Mutating a minibinder against a YidB family protein

The target is a YidB family protein from Pseudomonadota.

Target sequence: MGLFDGLAGQMIGKILEQQGGTVGRLFAVAQDLVQQNGGLAGLLKKFQEAGFDEQVTSWLGDGENLPITQEQVLATIGQGPIADLAEKFGLSSEEISSGLAQWLPEAVNHLSENGKLID

Starting binder sequence: MSLTIFIALFIITIIIKVVAKRKKNGGDGDKEDIKFAIKIIKKLKNKYGKDNPELAELLEKILKALQ

Structure prediction before any mutation:
Amino acid sequence: MGLFDGLAGQMIGKILEQQGGTVGRLFAVAQDLVQQNGGLAGLLKKFQEAGFDEQVTSWLGDGENLPITQEQVLATIGQGPIADLAEKFGLSSEEISSGLAQWLPEAVNHLSENGKLID
Amino acid sequence: MSLTIFIALFIITIIIKVVAKRKKNGGDGDKEDIKFAIKIIKKLKNKYGKDNPELAELLEKILKALQ
Repeated sequence: MGLFDGLAGQMIGKILEQQGGTVGRLFAVAQDLVQQNGGLAGLLKKFQEAGFDEQVTSWLGDGENLPITQEQVLATIGQGPIADLAEKFGLSSEEISSGLAQWLPEAVNHLSENGKLID
Repeated sequence: MSLTIFIALFIITIIIKVVAKRKKNGGDGDKEDIKFAIKIIKKLKNKYGKDNPELAELLEKILKALQ
């Protein structure tokens, strides 16, 4: 599997470039944020600790995903860290918080089965 | 912006990292995690690959590498 890191990265980069520069920057933010938190599981724990356990549980399950708002993302991650990411990657804090609110529930749902996240 | 493509690429990146970590730590002992990864990639291909030829090609290459 390590033999794919370069090839997969090139293909991912090409597809992202077709989507526009903002999408690529937001993708880089997502990767940095996941890494900062010790993986996707750590990021989800942060949402649970912020009071959004029902939302996280719904994303891991088989039912409908409960939504999370950009305000709830800001409350979980913090305005400071989001502003730092915005500056680092050339985005607005709104682009980051809104983007995370839109994609995170469905991404988590696809990475889980029966309440269990692929770690 | 296509939210679908962003989500699929994010999932692919997580899968690649998880599989790479398993090979580094355990190798042969992680067959269940590889099976789970294969299931996820197949589901993505079925759901999102029909309308996105380059995404379908990426998913197929990853799938062949995992099997």

All structures and effects on binding described here are computed rather than measured.

The first mutant changes the binder by L3A, I5L, I15V and D33E. It comes out far behind the starting design, our initial reference, in the prediction. In that reference, L3 lies against target Q102 and W103, I5 against Q19, and I15 against L111 and I118, while D33 sits near the like-charged target D119. The mutant has no reliable placement, so its contacts are unknown. Shortening L3 and I15 plausibly costs hydrophobic contact, and E33 keeps the unfavorable charge.

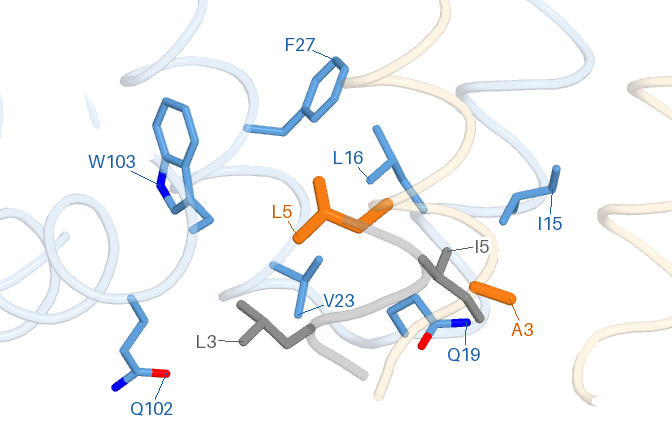
Binder I5L and L3A, laid onto the reference pose near target Q19, Q102 and W103, with old side chains gray, new ones orange and target residues blue. The close-ups each come from a single predicted structure, whose polar contacts are dashed; the text goes by what most predictions agree on, which may be fewer bonds.

With I14V and E54L, the prediction is about level, and the reference stays. In the binder's first helix, V14 still reaches target L111. In its third helix, E54 had a salt bridge to target K14, a hydrogen bond to Q18 and contact with I15; leucine simply rests against K14 and I15. Nonpolar contact may offset the lost polar bonds.

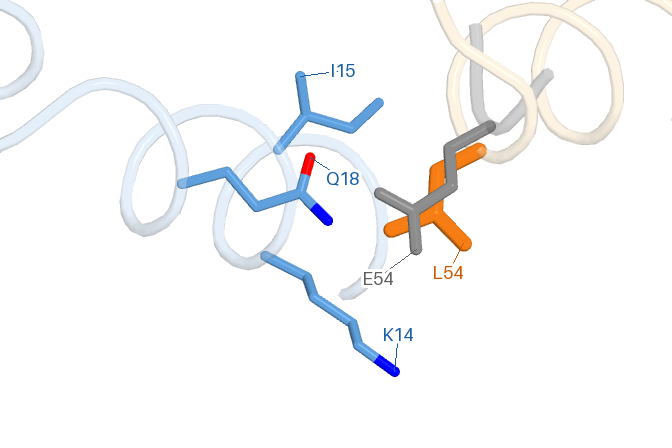
Binder E54L beside target K14, I15 and Q18.

Combining M1E, F6L, D33Y and L44E leaves the mutant far behind in the prediction, with no dependable pose. Binder F6 had fitted against target L26, F27 and W103, a hydrophobic patch that leucine may fill less well. L44, which only grazed target H110, becomes charged and could disturb the binder's own core. M1 had no stable target contact, and Y33 removes the charge near target D119.

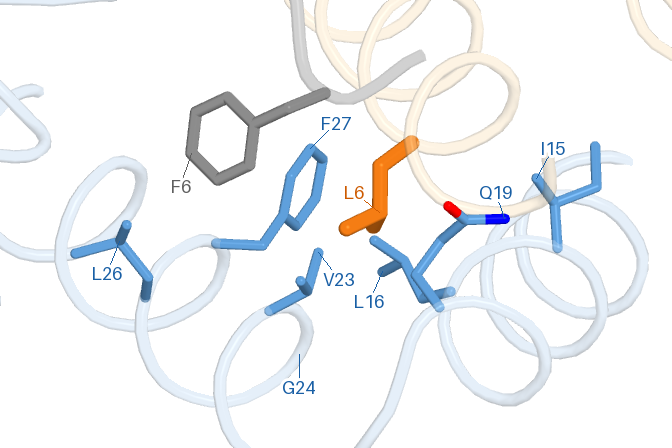
Binder F6L, laid onto the reference pose near target L26 and F27.

The mutant with L3M, T13S, D33K and K39R comes out ahead in the prediction and becomes the reference. Binder M3 keeps the contacts with target Q102 and W103. S13 hydrogen-bonds to target Q31, which threonine only touched, and R39 preserves the salt bridge to target E113. K33 lies against target D119, replacing a like charge with an opposite one. The new hydrogen bond and the relieved repulsion are both plausible contributors, but neither is tested alone.

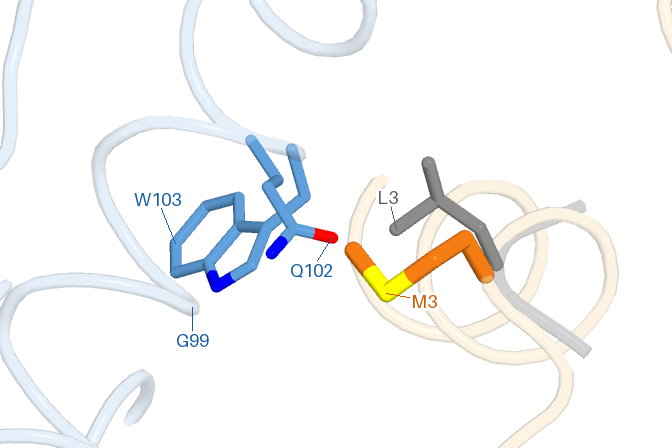
Binder L3M beside target G99, Q102 and W103.

I5V, F10H, F36V and E54V together fall behind in the prediction. Binder F10 had nestled among target A30, V34, L40, W103 and A107. Histidine hydrogen-bonds to W103 and the Q31 backbone but gives up V34, L40 and A107, while binder S13 and K17 lose their bonds to Q31. V36 loses target S112, V54 loses the bond to Q18, and V5 still touches Q19. Polar bonds may be poor compensation in so hydrophobic a pocket.

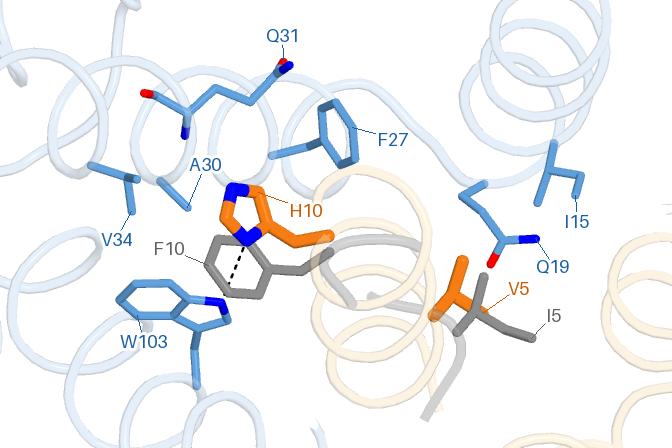
Binder F10H and I5V with target Q19, A30, Q31, V34 and W103.

Next come M1F, S13P, V18I and F36L, which also trail the reference in the prediction. Binder F1 keeps the contacts M1 now makes with target V23 and L26, and I18 stays on I118 and D119. P13 touches target I12 and Q31 but loses the hydrogen bond, and proline tends to strain a helix. In the second helix, L36 holds target E113 and I118 but no longer reaches S112.

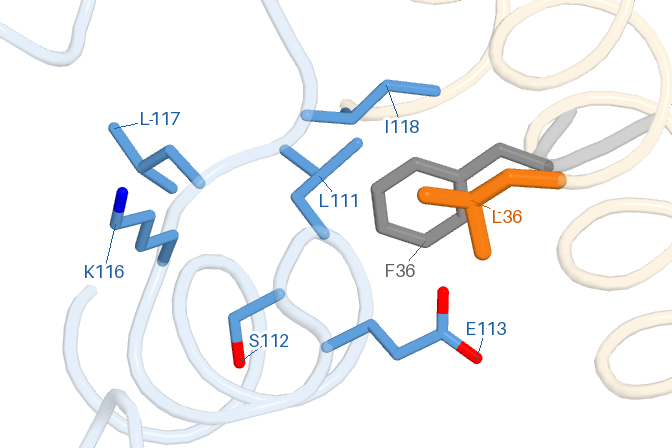
Binder F36L beside target S112, E113 and I118.

The pair I5T and F6R lands far behind in the prediction. No credible pose emerges. Binder I5 had leaned on target Q19, and F6 on L26, F27 and W103. Both become more polar, and burying arginine's charge among those hydrophobic target side chains would probably be costly.

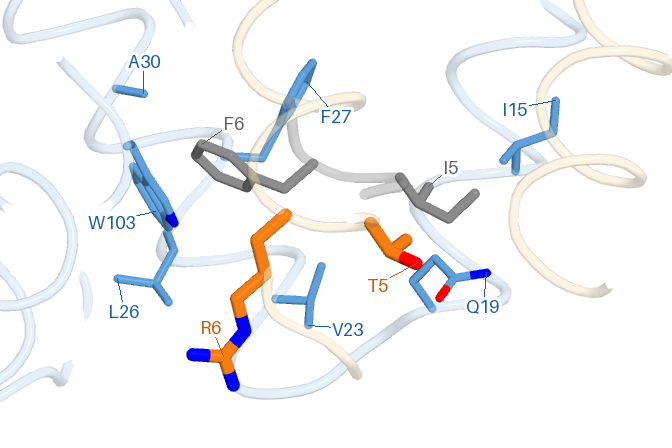
Binder F6R and I5T near target Q19, L26, F27 and W103.

A mutant carrying K23D, F36W, A37T and I40V comes out far behind in the prediction. Binder D23 still touches target M1, and T37 loses alanine's glancing contact with I118. The bulkier W36 trades target S112 and E113 for L111 while keeping I118. The shorter V40 leaves L111 and I118 and merely brushes H110. These changes suggest that the second helix fits this hydrophobic patch less well.

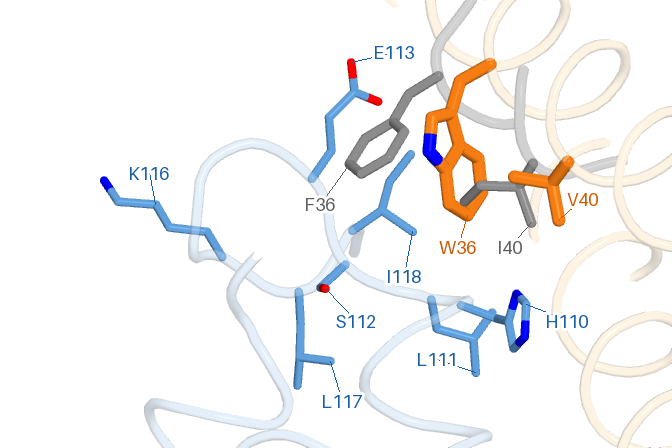
Binder F36W and I40V among target H110, L111, S112, E113 and I118.

For I11V with S13A, the prediction puts the mutant far behind. Binder V11 retains isoleucine's partners, target A107, H110 and L111. A13 touches target F27 and Q31 but has no hydroxyl for the hydrogen bond. Elsewhere, binder I5 loses target Q19 and F10 loses L40. Looser packing and the missing bond may both matter, though the contacts hardly explain so large a drop.

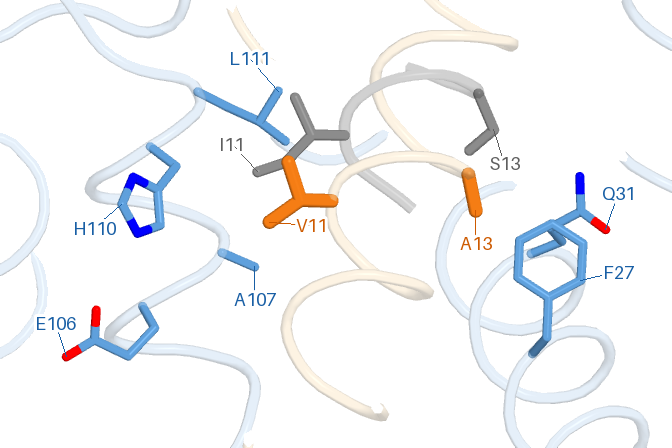
Binder I11V and S13A with target F27, Q31, A107, H110 and L111.

I7V and I11L likewise finish far behind in the prediction. Binder V7 keeps target W103 and E106 but loses A107, whereas L11 still meets A107, H110 and L111. Binder F10 also slips off target L40, and L44 off H110. Both mutations are chemically conservative, which suggests that this face of the first helix depends on exact side-chain shape.

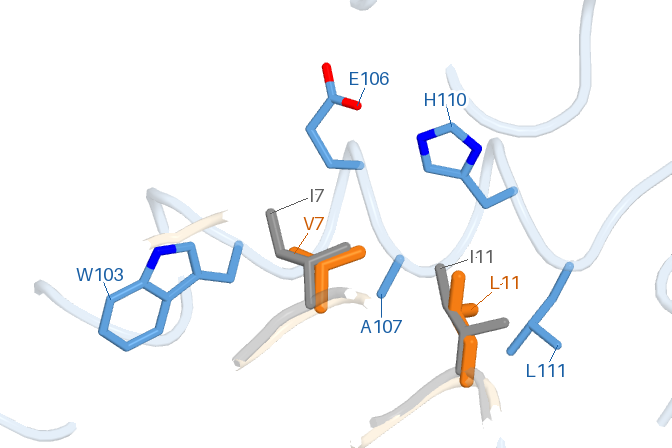
Binder I7V and I11L against target W103, E106, A107, H110 and L111.

Making I16V and R22A leaves the prediction essentially unchanged, and neither is kept. Binder V16 adds target D5 and A8 to the existing contact with F4. A22 gives up arginine's hydrogen bond to the backbone of target D119. Either that bond is worth little or the added contacts balance its loss.

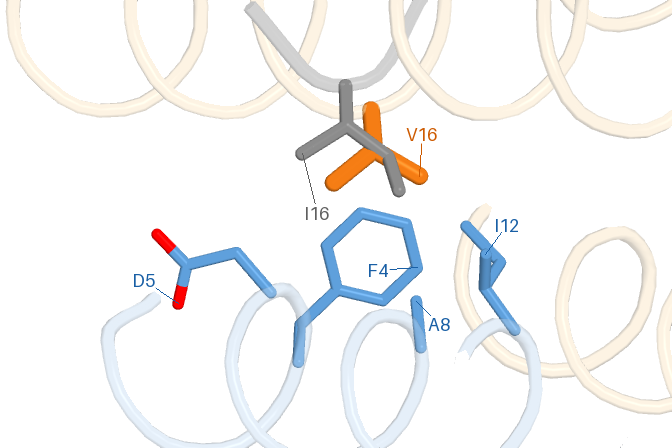
Binder I16V beside target F4, D5 and A8.

With I12L and F36M, the mutant comes out behind in the prediction. Binder L12 settles against target I12, which isoleucine only skimmed, and M36 keeps target S112, E113 and I118. Binder V19 gains target F4 and Y48 bonds to H110, although L44 loses H110. These contacts do not explain the setback; flexible methionine may simply fit less firmly than a ring.

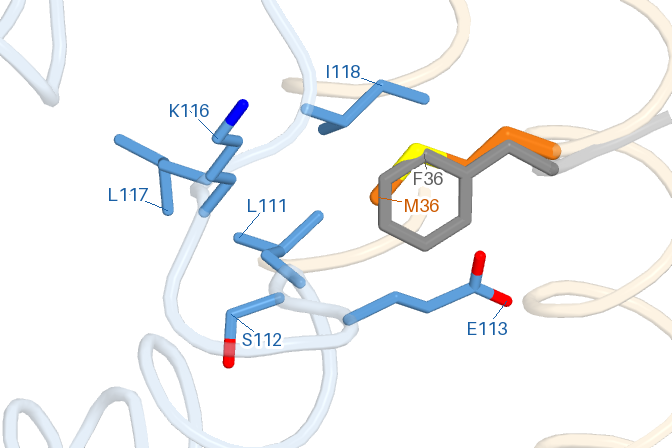
Binder F36M beside target S112, E113 and I118.

The prediction places I11V, R39Y, I40K and L44I far behind the reference. Binder V11 again keeps its partners, but Y39 loses the salt bridge to target E113 and I44 loses H110. K40 forms its own salt bridge to E113 and bonds to the H110 backbone, abandoning target L111 and I118. The new polar bonds apparently cannot make up for the combined losses.

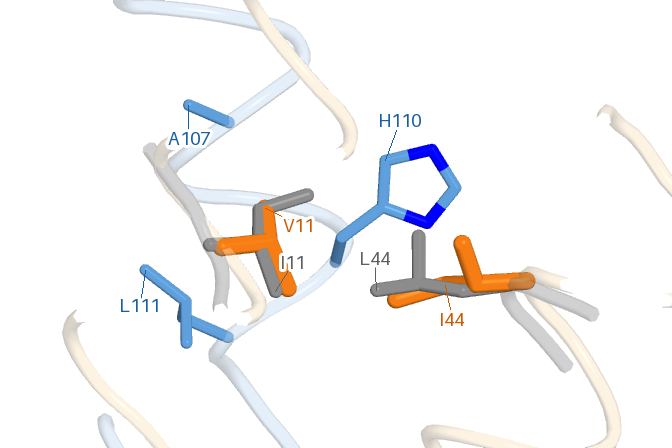
Binder I11V and L44I near target A107, H110 and L111.

S2T, F10R, V19F and L58I yield a mutant far behind in the prediction, whose position on the target is uncertain. Binder S2 and V19 had only slight contact with target Q19 and M1, respectively, while L58 rested on A8 and M11. F10R is a likely suspect, since it would put a charge in the hydrophobic pocket around target V34, L40 and W103, but its effect cannot be separated from the others.

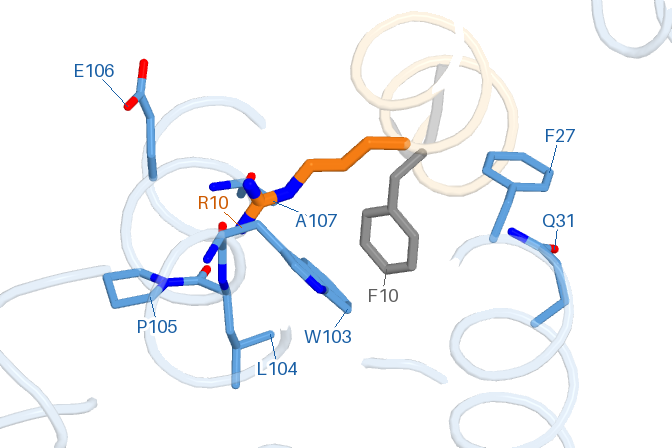
Binder F10R, laid onto the reference pose near target F27, Q31, W103 and A107.

The mutant with M1L and S13E drops behind in the prediction. Binder L1 loses methionine's contacts with target V23 and L26. E13 touches target F27 and Q31 without the hydrogen bond, placing a charge beside an aromatic ring. Like proline and alanine, glutamate fails to reproduce serine's bond, so a small hydroxyl side chain may suit this spot.

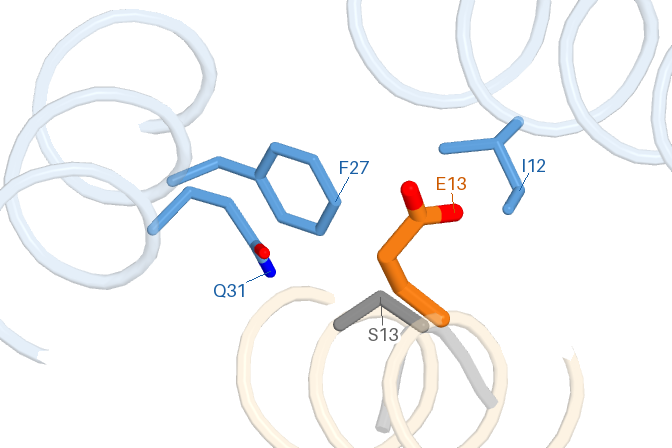
Binder S13E near target I12, F27 and Q31.

Together, F6Y, I11F, K33R and K47Q come out far behind in the prediction, and no trustworthy pose is found. Binder Y6 would bring a hydroxyl to the patch of target L26, F27 and W103, and F11 could crowd A107, H110 and L111. R33 preserves the positive charge near target D119, but Q47 cannot keep lysine's salt bridge to E106. Several of these could contribute.

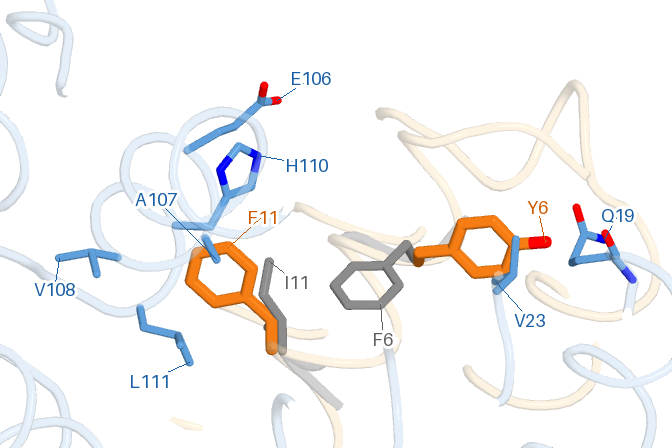
Binder F6Y and I11F, laid onto the reference pose near target V23, A107, H110 and L111.

Introducing L9I, I12P, R22F and I40V sends the mutant far behind in the prediction, again without a reliable placement. Binder L9 had sat among target I12, I15, L16 and F27, R22 had bonded to the D119 backbone, and I40 had covered L111 and I118. Binder I12 scarcely met the target, but proline there could distort the helix that carries much of the interface.

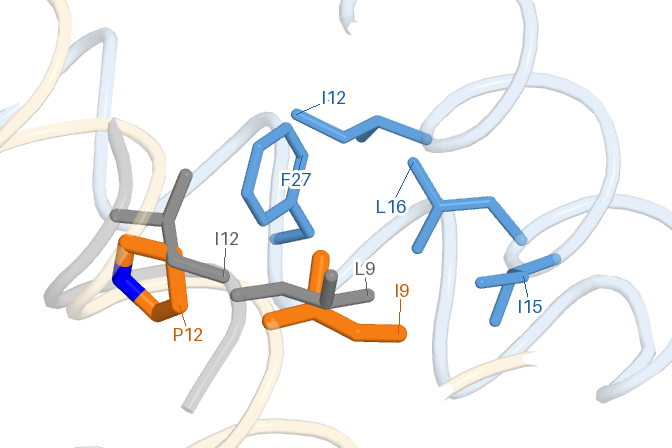
Binder L9I and I12P near target I12, I15, L16 and F27.

M3Y with E54L comes out ahead in the prediction, and both pass into the reference. Binder Y3 keeps target Q102 and W103 and also reaches G99, plausibly because its ring covers more surface. L54 stays on target I15 and gives up the hydrogen bond to Q18, which binder N52 now supplies. Binder Y48 gains a bond to target H110 as L44 loses contact there. E54L was about neutral alongside I14V, which hints at a role for tyrosine, but the different backgrounds leave the credit unsettled.

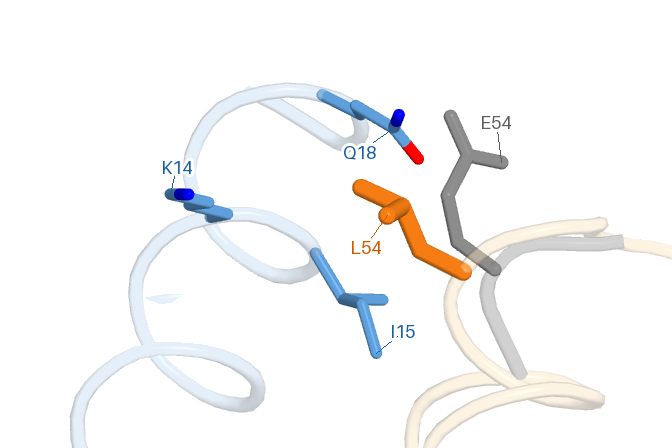
Binder E54L with target K14, I15 and Q18.

Against this reference, E57Y and L58F fall behind in the prediction. Binder Y57 stays on target M11, and F58 adds target I12 and I15 to leucine's A8 and M11. However, binder N52 loses its bond to target Q18, and K61 loses M11. The larger rings may displace the third helix, so touching more residues need not mean fitting better.

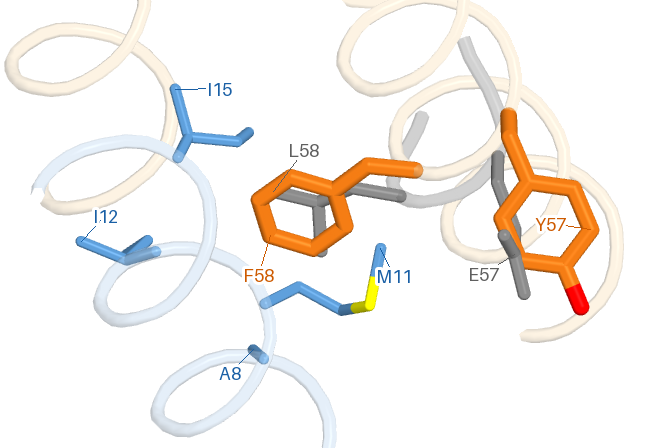
Binder L58F and E57Y against target A8, M11, I12 and I15.

The best design is therefore the reference carrying L3Y, T13S, D33K, K39R and E54L. It comes out far ahead of the start in the prediction, with a confidently modelled interface.

Final binder sequence: MSYTIFIALFIISIIIKVVAKRKKNGGDGDKEKIKFAIRIIKKLKNKYGKDNPLLAELLEKILKALQ

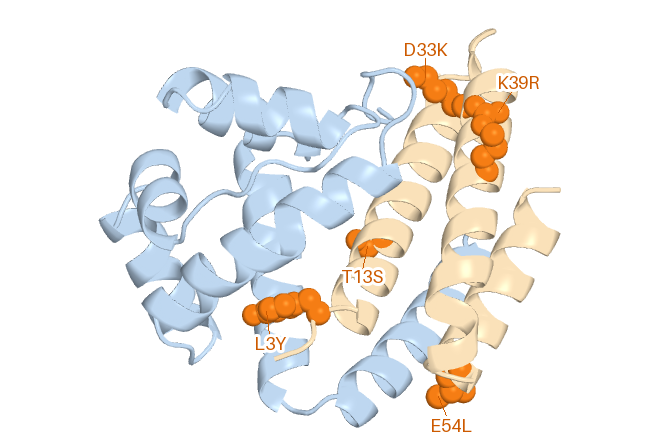
The final complex, with the target pale blue, the binder pale orange and side chains that differ from the start as orange spheres.

For this target, the predictions favor a closely fitted hydrophobic first helix, though the grouped mutations make each position's preference an inference. Binder F6 covers target V23, L26, F27 and W103, and F10 fills the pocket formed by A30, V34, L40, W103 and A107. Aliphatic binder residues surround them: L9 on target I12, I15, L16 and F27, I7 and I11 along the stretch from W103 to L111, and I15 on L111 and I118. Binder F36 and I40 complete the cover of target I118, and tyrosine suits binder position 3 beside target W103. On the third helix, binder L54 and L58 provide moderately sized nonpolar contacts with target I15, A8 and M11.

Around this core, the predictions favor matched polar partners: binder S13 and K17 for target Q31, R39 for E113, K47 and Y48 for E106 and H110, and N52 for Q18. Lysine at binder position 33 avoids a like charge near target D119, although it makes no steady contact in the final model. The changes to avoid, on these predictions, are polar or charged side chains at binder positions 6, 10 and 40, proline within the first helix, extra bulk at 57 and 58, and even modest reshaping of I7, I11 or F36.